Side-chain swaps in a nanobody against a Penicillium Receptor L-domain protein

The target is a Receptor L-domain domain-containing protein from Penicillium, possibly a single domain of it: MRIVSAWQKAVAKSDACSSSVTISSQSDADKLSSCDRLDGSITISSSINGLLTINNVEEIKGALIAEGVSELTNPFVPDLESVQGGITLSNLNSLTTITMDALSQVSSSVLITGNPQLKTLGFQDLEKVEGQWELAG

The starting nanobody, numbered sequentially rather than by an antibody scheme, is: QVQLQESGGGLVQAGGSLRLSCAASGSISGIDVSTWYRQAPGKQREWVATMFSNGRTLYASSVEGRFTLSRDNAKNTVYLQMNSLKPEDTAVYYCNLADDSQYYWGQGTQVTVSS

Modelled complex:
């Protein structure tokens, strides 16, 4: 059973987890739940509104990007531990909360700009940002 | 409106220390996130250090181990203790203070480190 689970996870990772993803719906995000590591980037499409939940992803080798997603209120990414390509959350007119409380390291920049409604930064475990940190309204 | 005043810059010999202060005047709801940036002549502004509301700190790799953030919430003031200063630390230092809904910027304070 455990051997089958490890084999199944490895196969799913090579198929769904090895390229960049554009998330246009919660269903697209749910498909990433088989990926503890994503080899590409995640881009959140302007069609997303409200809470977006991305479960089980622990590492993103690329970037996490949301630009101009006017109705996104909370990227809820509770298991994320590291991002290599950086995080860009910009011009998100409805963003109130970022939830990435397991995130400990970003190997590039964290750019959080132009988010006039932002009230809560869920970066409880963040220890290292190798690039630039920018938090501006 | 809220105004930020940086102070504590100046001329110092390499190996020396300075403590920068960033004080907020006016009404703010407290300091949720405080950040120092710096900009040297002819270079892009770069991040130096950040402190979150829970006291957790982040430092750029170029200053880690030498610079320390601290704060006095009763005075709405953030401090950057800069030890073991190097000529490469020469820059204008800017503070940014974010409360739960707004971002405030200072005018900058010059730090010059001579060898």
């Amino acid at each position: 059973m455990r051997i089958v689970s490890a084999w199944q996870k490895a196969v799913a990772k090579s198929d769904a987890c090895s390229s960049s993803v554009t998330i246009s719906s919660q269903s697209d995000a749910d498909k990433l739940s088989s990926c503890d590591r994503l080899d590409g980037s995640i881009t959140i499409s302007s069609s997303i509104n409200g809470l977006l939940t991305i479960n089980n992803v622990e590492e993103i080798k690329g970037a996490l990007i949301a630009e101009g997603v006017s109705e996104l209120t909370n990227p809820f990414v509770p298991d994320l531990e590291s991002v290599q390509g950086g995080i860009t959350l910009s011009n998100l007119n409805s963003l109130t909360t970022i939830t990435m409380d397991a995130l400990s390291q970003v190997s590039s920049s964290v750019l959080i700009t132009g988010n006039p409604q932002l009230k809560t930064l869920g970066f409880q475990d963040l220890e290292k940002v190798e690039g630039q940190w920018e938090l501006a309204g | 409106q809220v105004q930020l005043q940086e102070s504590g810059g100046g001329l110092v010999q390499a190996g020396g220390s300075l403590r920068l202060s960033c004080a907020a005047s006016g009404s703010i709801s407290g300091i949720d996130v405080s950040t120092w940036y710096r900009q040297a002549p002819g270079k892009q502004r770069e991040w130096v250090a950040t402190m979150f509301s829970n006291g957790r700190t982040l430092y750029a790799s170029s200053v880690e181990g030498r610079f320390t953030l601290s704060r006095d919430n009763a005075k709405n003031t953030v401090y950057l203790q800069m030890n073991s200063l190097k000529p490469e630390d020469t820059a204008v230092y800017y503070c940014n203070l974010a409360d739960d809904s707004q971002y405030y910027w200072g005018q900058g304070t010059q730090v010059t480190v001579s060898s």

Every structure and binding change here comes from a computational prediction of the interface, not from measurement.

1. What does L58F do to the binder's CDR2, where leucine lies against the target's L126, E127 and W133? Predicted affinity decreases sharply from that of the starting design, which remains the incumbent, or best so far. The variant cannot be placed reliably on the target, so its contacts are unknown. A rigid ring may be too bulky for this spot.

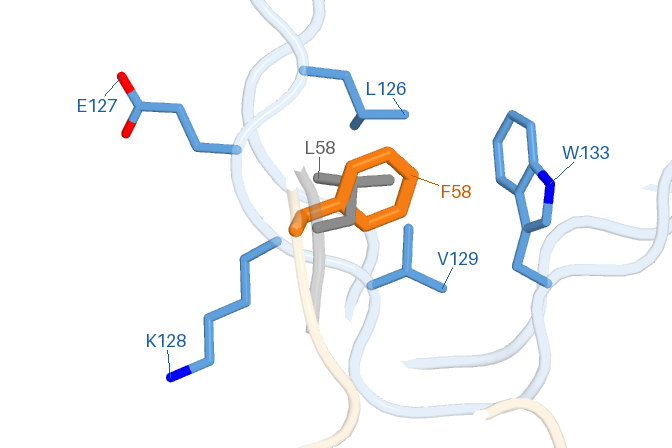
L58F, with the old side chain in gray, the new one in orange and target residues, including L126, E127 and W133, in blue. Here and below, any dashes link polar atoms that lie close in one sampled model; the text counts only contacts that most of the models share.

2. How does L58R fare, putting a positive charge where the same leucine meets the target's acidic E127? It is predicted to weaken binding greatly and is dropped. No dependable arrangement of the complex emerges. Covering the target's nonpolar L126 and W133 probably matters more here than offering E127 an opposite charge.

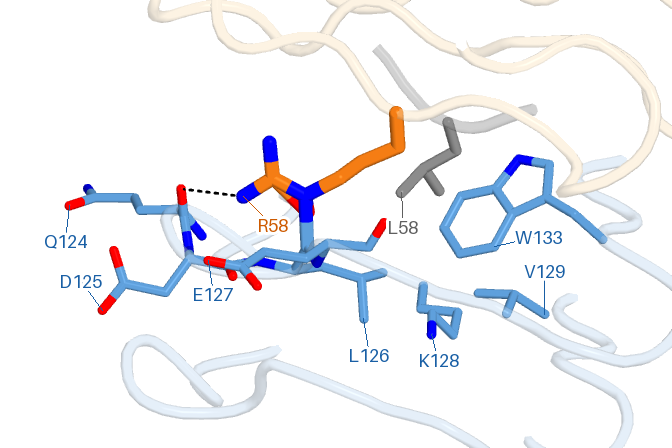
L58R beside the target's L126, E127 and W133.

3. What happens with V33I and T35A in CDR1, where valine rests on the target's L135 and threonine just grazes W133? Predicted binding is essentially unchanged, and neither swap is kept. The binder's I33 reaches the target's L121 as well as L135, while A35 has no lasting contact. Elsewhere, the binder's F52 adds packing against target F123 and L126, and its N54 hydrogen-bonds to the backbone of target Q124. Extra contacts alone evidently do not guarantee a gain.

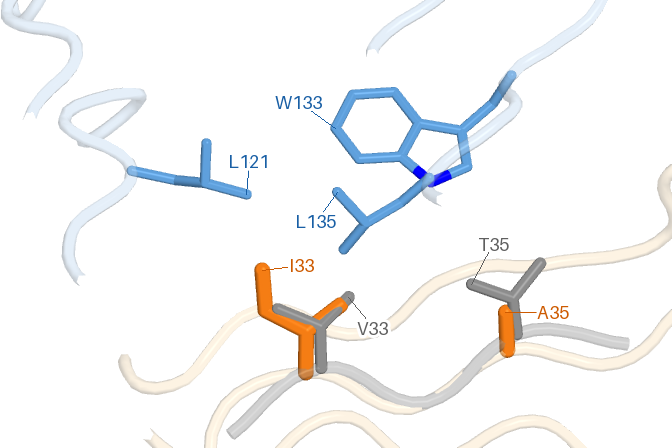
V33I and T35A with the target's L121, W133 and L135.

4. What comes of pairing T50S in CDR2 with A98I in CDR3, where threonine sits against the target's W133 and alanine brushes L135? Predicted binding is reduced, so the starting design stays. The binder's I98 now packs against target L135, its F52 reaches F123, and its S101 bonds to the backbone of L118. However, S50 only skims target W133, and the binder's Y37 loses its hydrogen bond to that residue's backbone. A looser hold on the tryptophan may outweigh the additions, though the swaps are not tested separately.

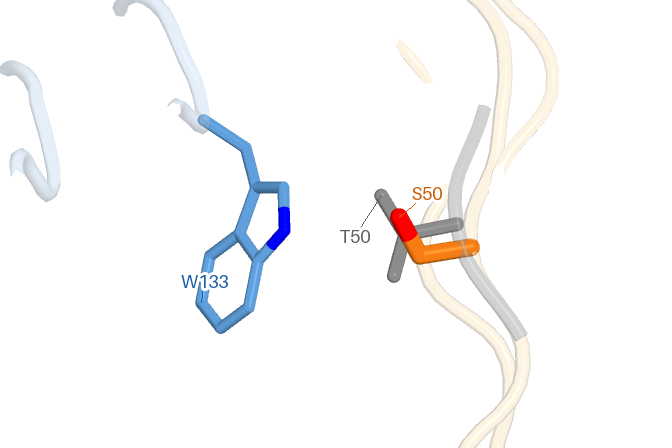
T50S next to the target's W133.

5. What about R56L in CDR2, replacing an arginine that lies along the target's Q124, D125 and L126, hydrogen-bonds to the Q124 backbone and forms a salt bridge with E127? Predicted affinity decreases steeply, and arginine stays. The prediction finds no trustworthy position for this binder. Leucine offers neither a charge nor a side-chain hydrogen bond, which likely makes it a poor partner for this acidic stretch.

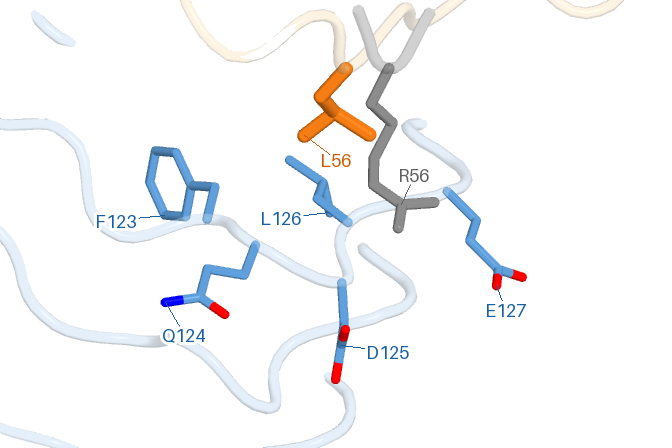
R56L alongside the target's Q124, D125, L126 and E127.

6. How does the interface respond to F52L, at a CDR2 position whose ring leans on the target's W133? Predicted binding is greatly improved, and this variant becomes the incumbent. L52 touches both L126 and W133 of the target. The binder's I31 also meets target L118 and K119, and its N54 bonds to the backbone of Q124. The smaller, more adaptable leucine plausibly fits this hydrophobic patch better and lets neighboring loops settle closer.

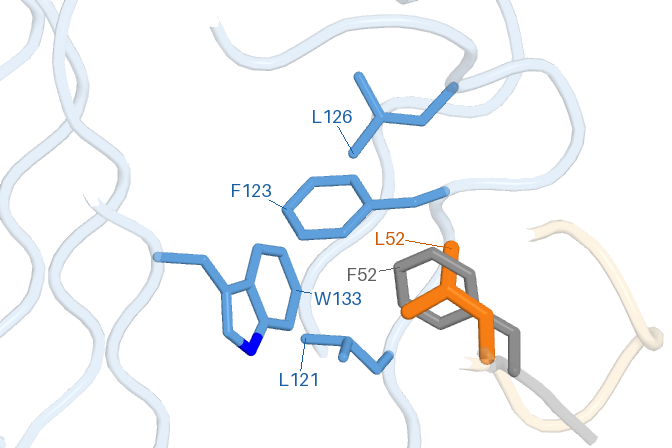
F52L among the target's L121, F123, L126 and W133.

7. What does S101K change in CDR3, where serine touches the target's P116 and hydrogen-bonds to its backbone? The swap is predicted to weaken binding and is set aside. K101 finds no stable partner, and the binder's I31 loses contact with target L118 and K119. A long lysine probably cannot reproduce the close backbone bond made by a short hydroxyl side chain.

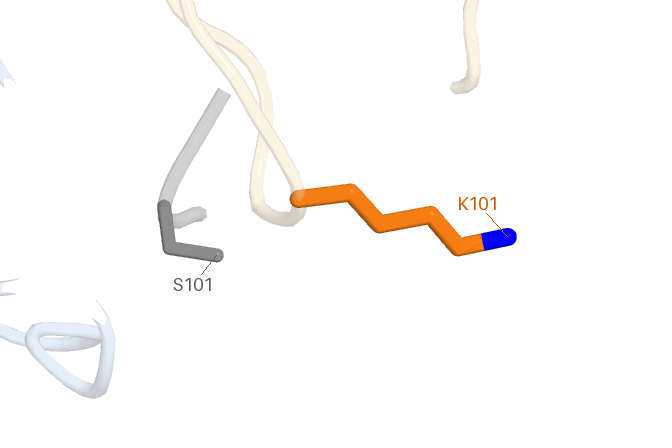
S101K, with the old binder laid onto the new pose and no target residue near enough to be drawn.

8. What follows from T35L, which enlarges a CDR1 residue that only lightly touches the target's W133? Predicted affinity decreases markedly, leaving the incumbent in place. The modelled complex is too uncertain for contacts to be read. Since alanine is tolerated here in trial 3, alongside V33I, the position may have room only for small side chains.

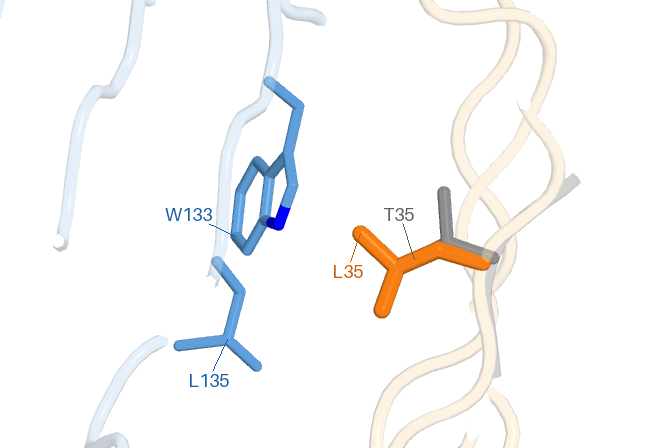
T35L near the target's W133 and L135.

9. How do S53E and A98L perform together, given that the CDR2 serine has no consistent contact and the CDR3 alanine now rests on the target's L135? Predicted affinity increases, and both swaps pass into the incumbent. E53 lies against target L121 and bonds to its backbone, while L98 keeps the L135 contact. The binder's Y37 and S101 gain hydrogen bonds to the target backbone at L135 and Q117, respectively, and its D100 forms a salt bridge with K119. In exchange, binder I31 leaves target L118 and K119, and binder R56 loses its bridge to E127. Fuller hydrophobic packing or the new polar links could be responsible, so neither swap can claim the credit.

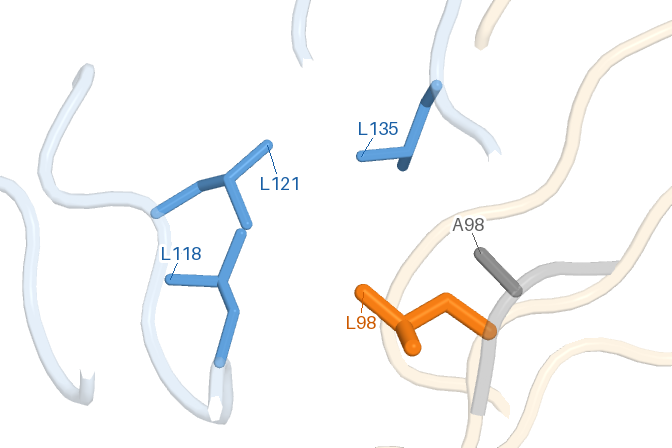
A98L with the target's L118, L121 and L135.

10. What is the effect of L58A with S101D, where leucine covers the target's L126, E127 and W133, and serine now bonds to the backbone of Q117 and L118? Predicted binding is severely reduced, and the pair is discarded. No reliable binding geometry is found. Alanine may leave the hydrophobic patch uncovered, and aspartate cannot donate a hydrogen bond as serine can; either could contribute.

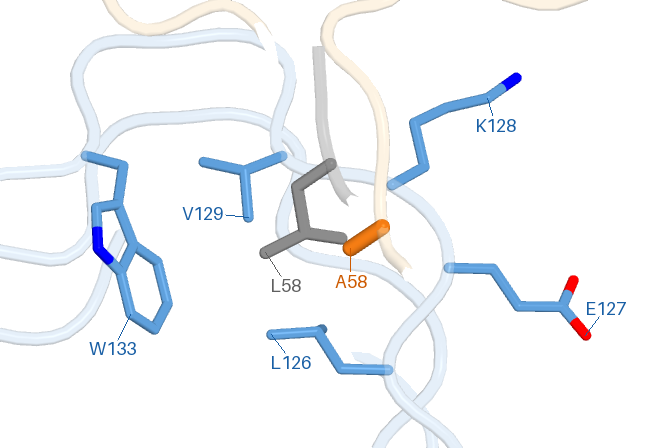
L58A facing the target's L126, E127 and W133.

11. What if CDR3 takes L98I and S101T, altering the leucine on the target's L135 and the serine bonded to Q117 and L118? Together they are predicted to weaken binding, so the incumbent holds. I98 still meets target L135, but T101 rests against K119 without the backbone bonds, and the binder's E53 lets go of target L121. Both new side chains branch next to the main chain, which may shift how the loop sits.

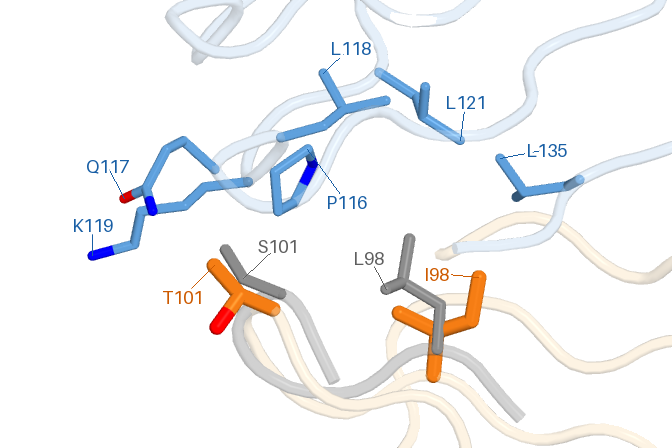
S101T and L98I with the target's Q117, L118, K119 and L135.

12. Where do L52T and N96Q lead, when the CDR2 leucine contacts the target's L126 and W133 and the CDR3 asparagine scarcely reaches L135? Predicted affinity decreases, and neither is retained. Q96 gains a hydrogen bond to the backbone of target L135, the binder's Y37 gains one to that of W133, and its R56 recovers the bridge to E127. T52, however, makes no sustained contact. The new polar links seem unable to pay for the lost hydrophobic packing.

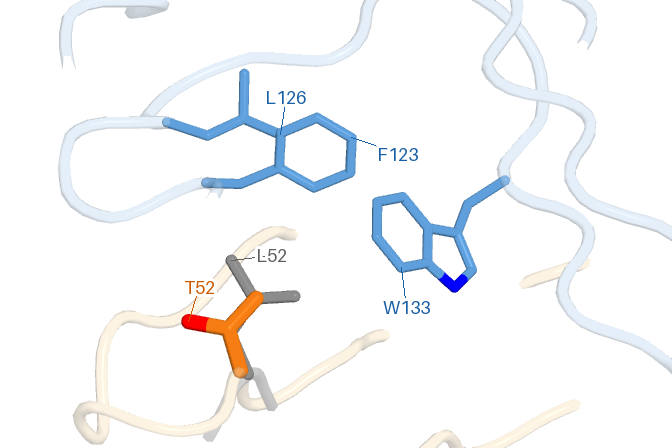
L52T with the target's F123, L126 and W133.

13. What results from R56K with S101F, where arginine bonds to the target's Q124 backbone and pairs with D125, and serine bonds to Q117 and L118? Predicted binding is reduced, and the incumbent stands. K56 touches target Q124 and D125, and F101 touches L118 and K119, but neither keeps its predecessor's polar bonds. The binder's E53 also leaves target L121, and its D100 loses the bridge to K119. Trading specific bonds for simple packing is a likely cause.

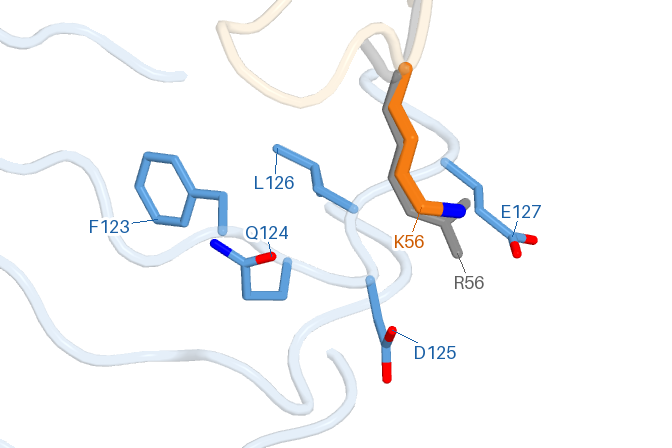
R56K beside the target's Q124, D125 and E127.

14. How does V33W play out, putting the largest side chain where a CDR1 valine meets the target's L135? It is predicted to weaken binding substantially and is not adopted. W33 spreads across target L121, F123, W133 and L135, and the binder's Y37 gains a bond to the W133 backbone. Yet binder T50 loses its hydrogen bond to target W133, and binder E53 loses its hold on L121. The bulky ring may wedge neighboring residues away from their partners.

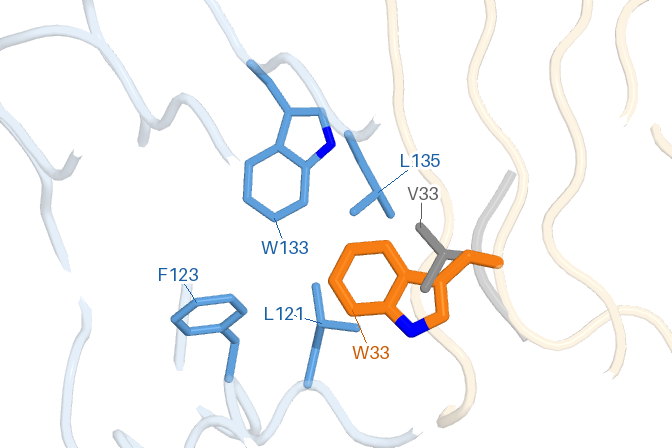
V33W among the target's L121, F123, W133 and L135.

15. What does L58Q do, setting a polar side chain of roughly leucine's size against the target's L126, E127 and W133? Predicted affinity falls a long way, and leucine remains. The binder's placement is too uncertain to interpret. Taken with the phenylalanine, arginine and alanine variants, this suggests that the site needs both leucine's shape and its nonpolar character.

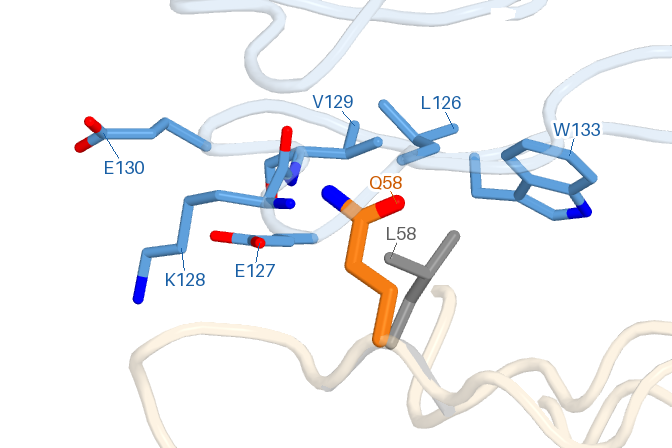
L58Q, with the variant laid onto the earlier design's pose, near the target's L126, E127 and W133.

16. Does Y59F matter, removing the hydroxyl from a CDR2 tyrosine that just brushes the target's V129? Predicted binding is about the same, so the incumbent keeps its tyrosine. F59 makes the same glancing contact, which suggests that the hydroxyl contributes little to the interface.

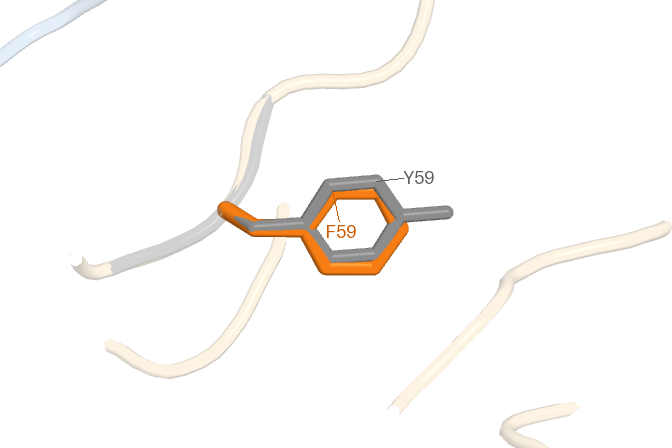
Y59F, with no target residue close enough to be drawn.

17. What do S34A and L98F bring, when the CDR1 serine has no regular contact with the target and the CDR3 leucine sits on its L135? The pair is predicted to strengthen binding and becomes the incumbent. A34 likewise has no regular contact, whereas F98 spans target L118, K119, L121 and L135. The binder's R56 regains its bridge to target E127, although its E53 loses L121. The ring probably fills a broad, leucine-rich patch, but an indirect contribution from S34A cannot be excluded.

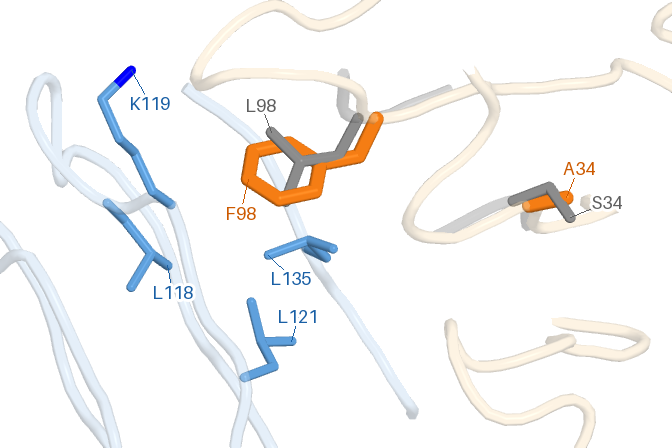
L98F and S34A with the target's L118, K119, L121 and L135.

18. What about R56K with Y103F, where arginine bonds to the target's Q124 backbone and bridges D125 and E127, and the CDR3 tyrosine lies over L135, A136 and G137? Predicted binding is effectively unchanged, and the incumbent is kept. F103 covers the same target residues as tyrosine. K56 touches target Q124 and D125 and retains only the E127 bridge among arginine's polar bonds, while the binder's F98 slips off target K119. A positive charge at position 56 and a ring at 103 may preserve most of what matters in this setting.

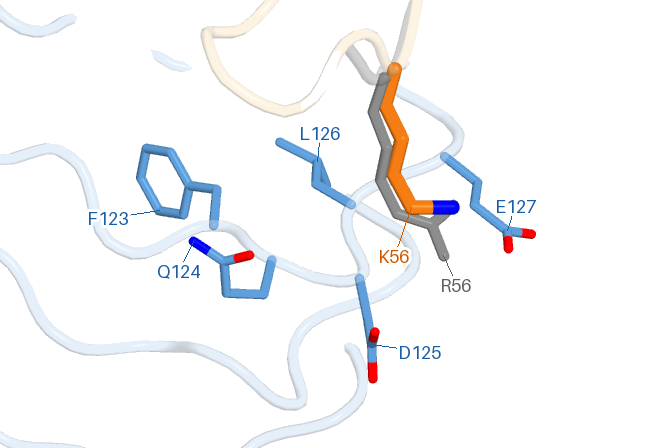
R56K alongside the target's Q124, D125 and E127.

The best design overall carries S34A, F52L, S53E and A98F, has a confidently modelled interface, and is predicted to bind far better than the start: QVQLQESGGGLVQAGGSLRLSCAASGSISGIDVATWYRQAPGKQREWVATMLENGRTLYASSVEGRFTLSRDNAKNTVYLQMNSLKPEDTAVYYCNLFDDSQYYWGQGTQVTVSS

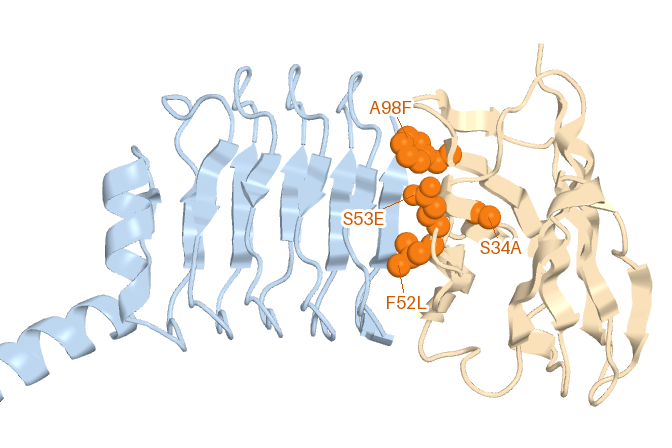
The whole final complex, with the target in pale blue, the binder in pale orange and the side chains that differ from the start as orange spheres.

The predictions favor a binder that covers two hydrophobic areas of this target with side chains of carefully matched size. Around the target's L126 and W133, they favor leucine at binder positions 52 and 58. The binder's T50 supports these by packing against W133 and hydrogen-bonding to it, and its framework W47 lies across V129, Q132 and W133. Around the target's L118, L121 and L135, they favor a large nonpolar residue at binder position 98, with phenylalanine in the best design, though this position is only ever changed together with another. A modest aliphatic residue at binder position 33 and an aromatic ring at 103 complete the cover over L135.

Polar contacts border these areas. The predictions favor a positive charge at binder position 56, facing the target's D125 and E127; lysine matches arginine in one pairing but falls short in another. They also favor serine at 101, where it can bond to the target's backbone. In the final model, the binder's N54 bonds to the backbone of target Q124, and its E64 and D100 pair with target K128 and K119, respectively, although none of these is tested by a swap.

What the predictions disfavor is replacing the binder's L58, removing the charge at 56, or adding bulk such as tryptophan at 33 or leucine at 35. Variants that give up the packing at 50 or 52, or the serine at 101, also fare worse. A swap that adds contacts is best judged by what happens to the packing and bonds already in place.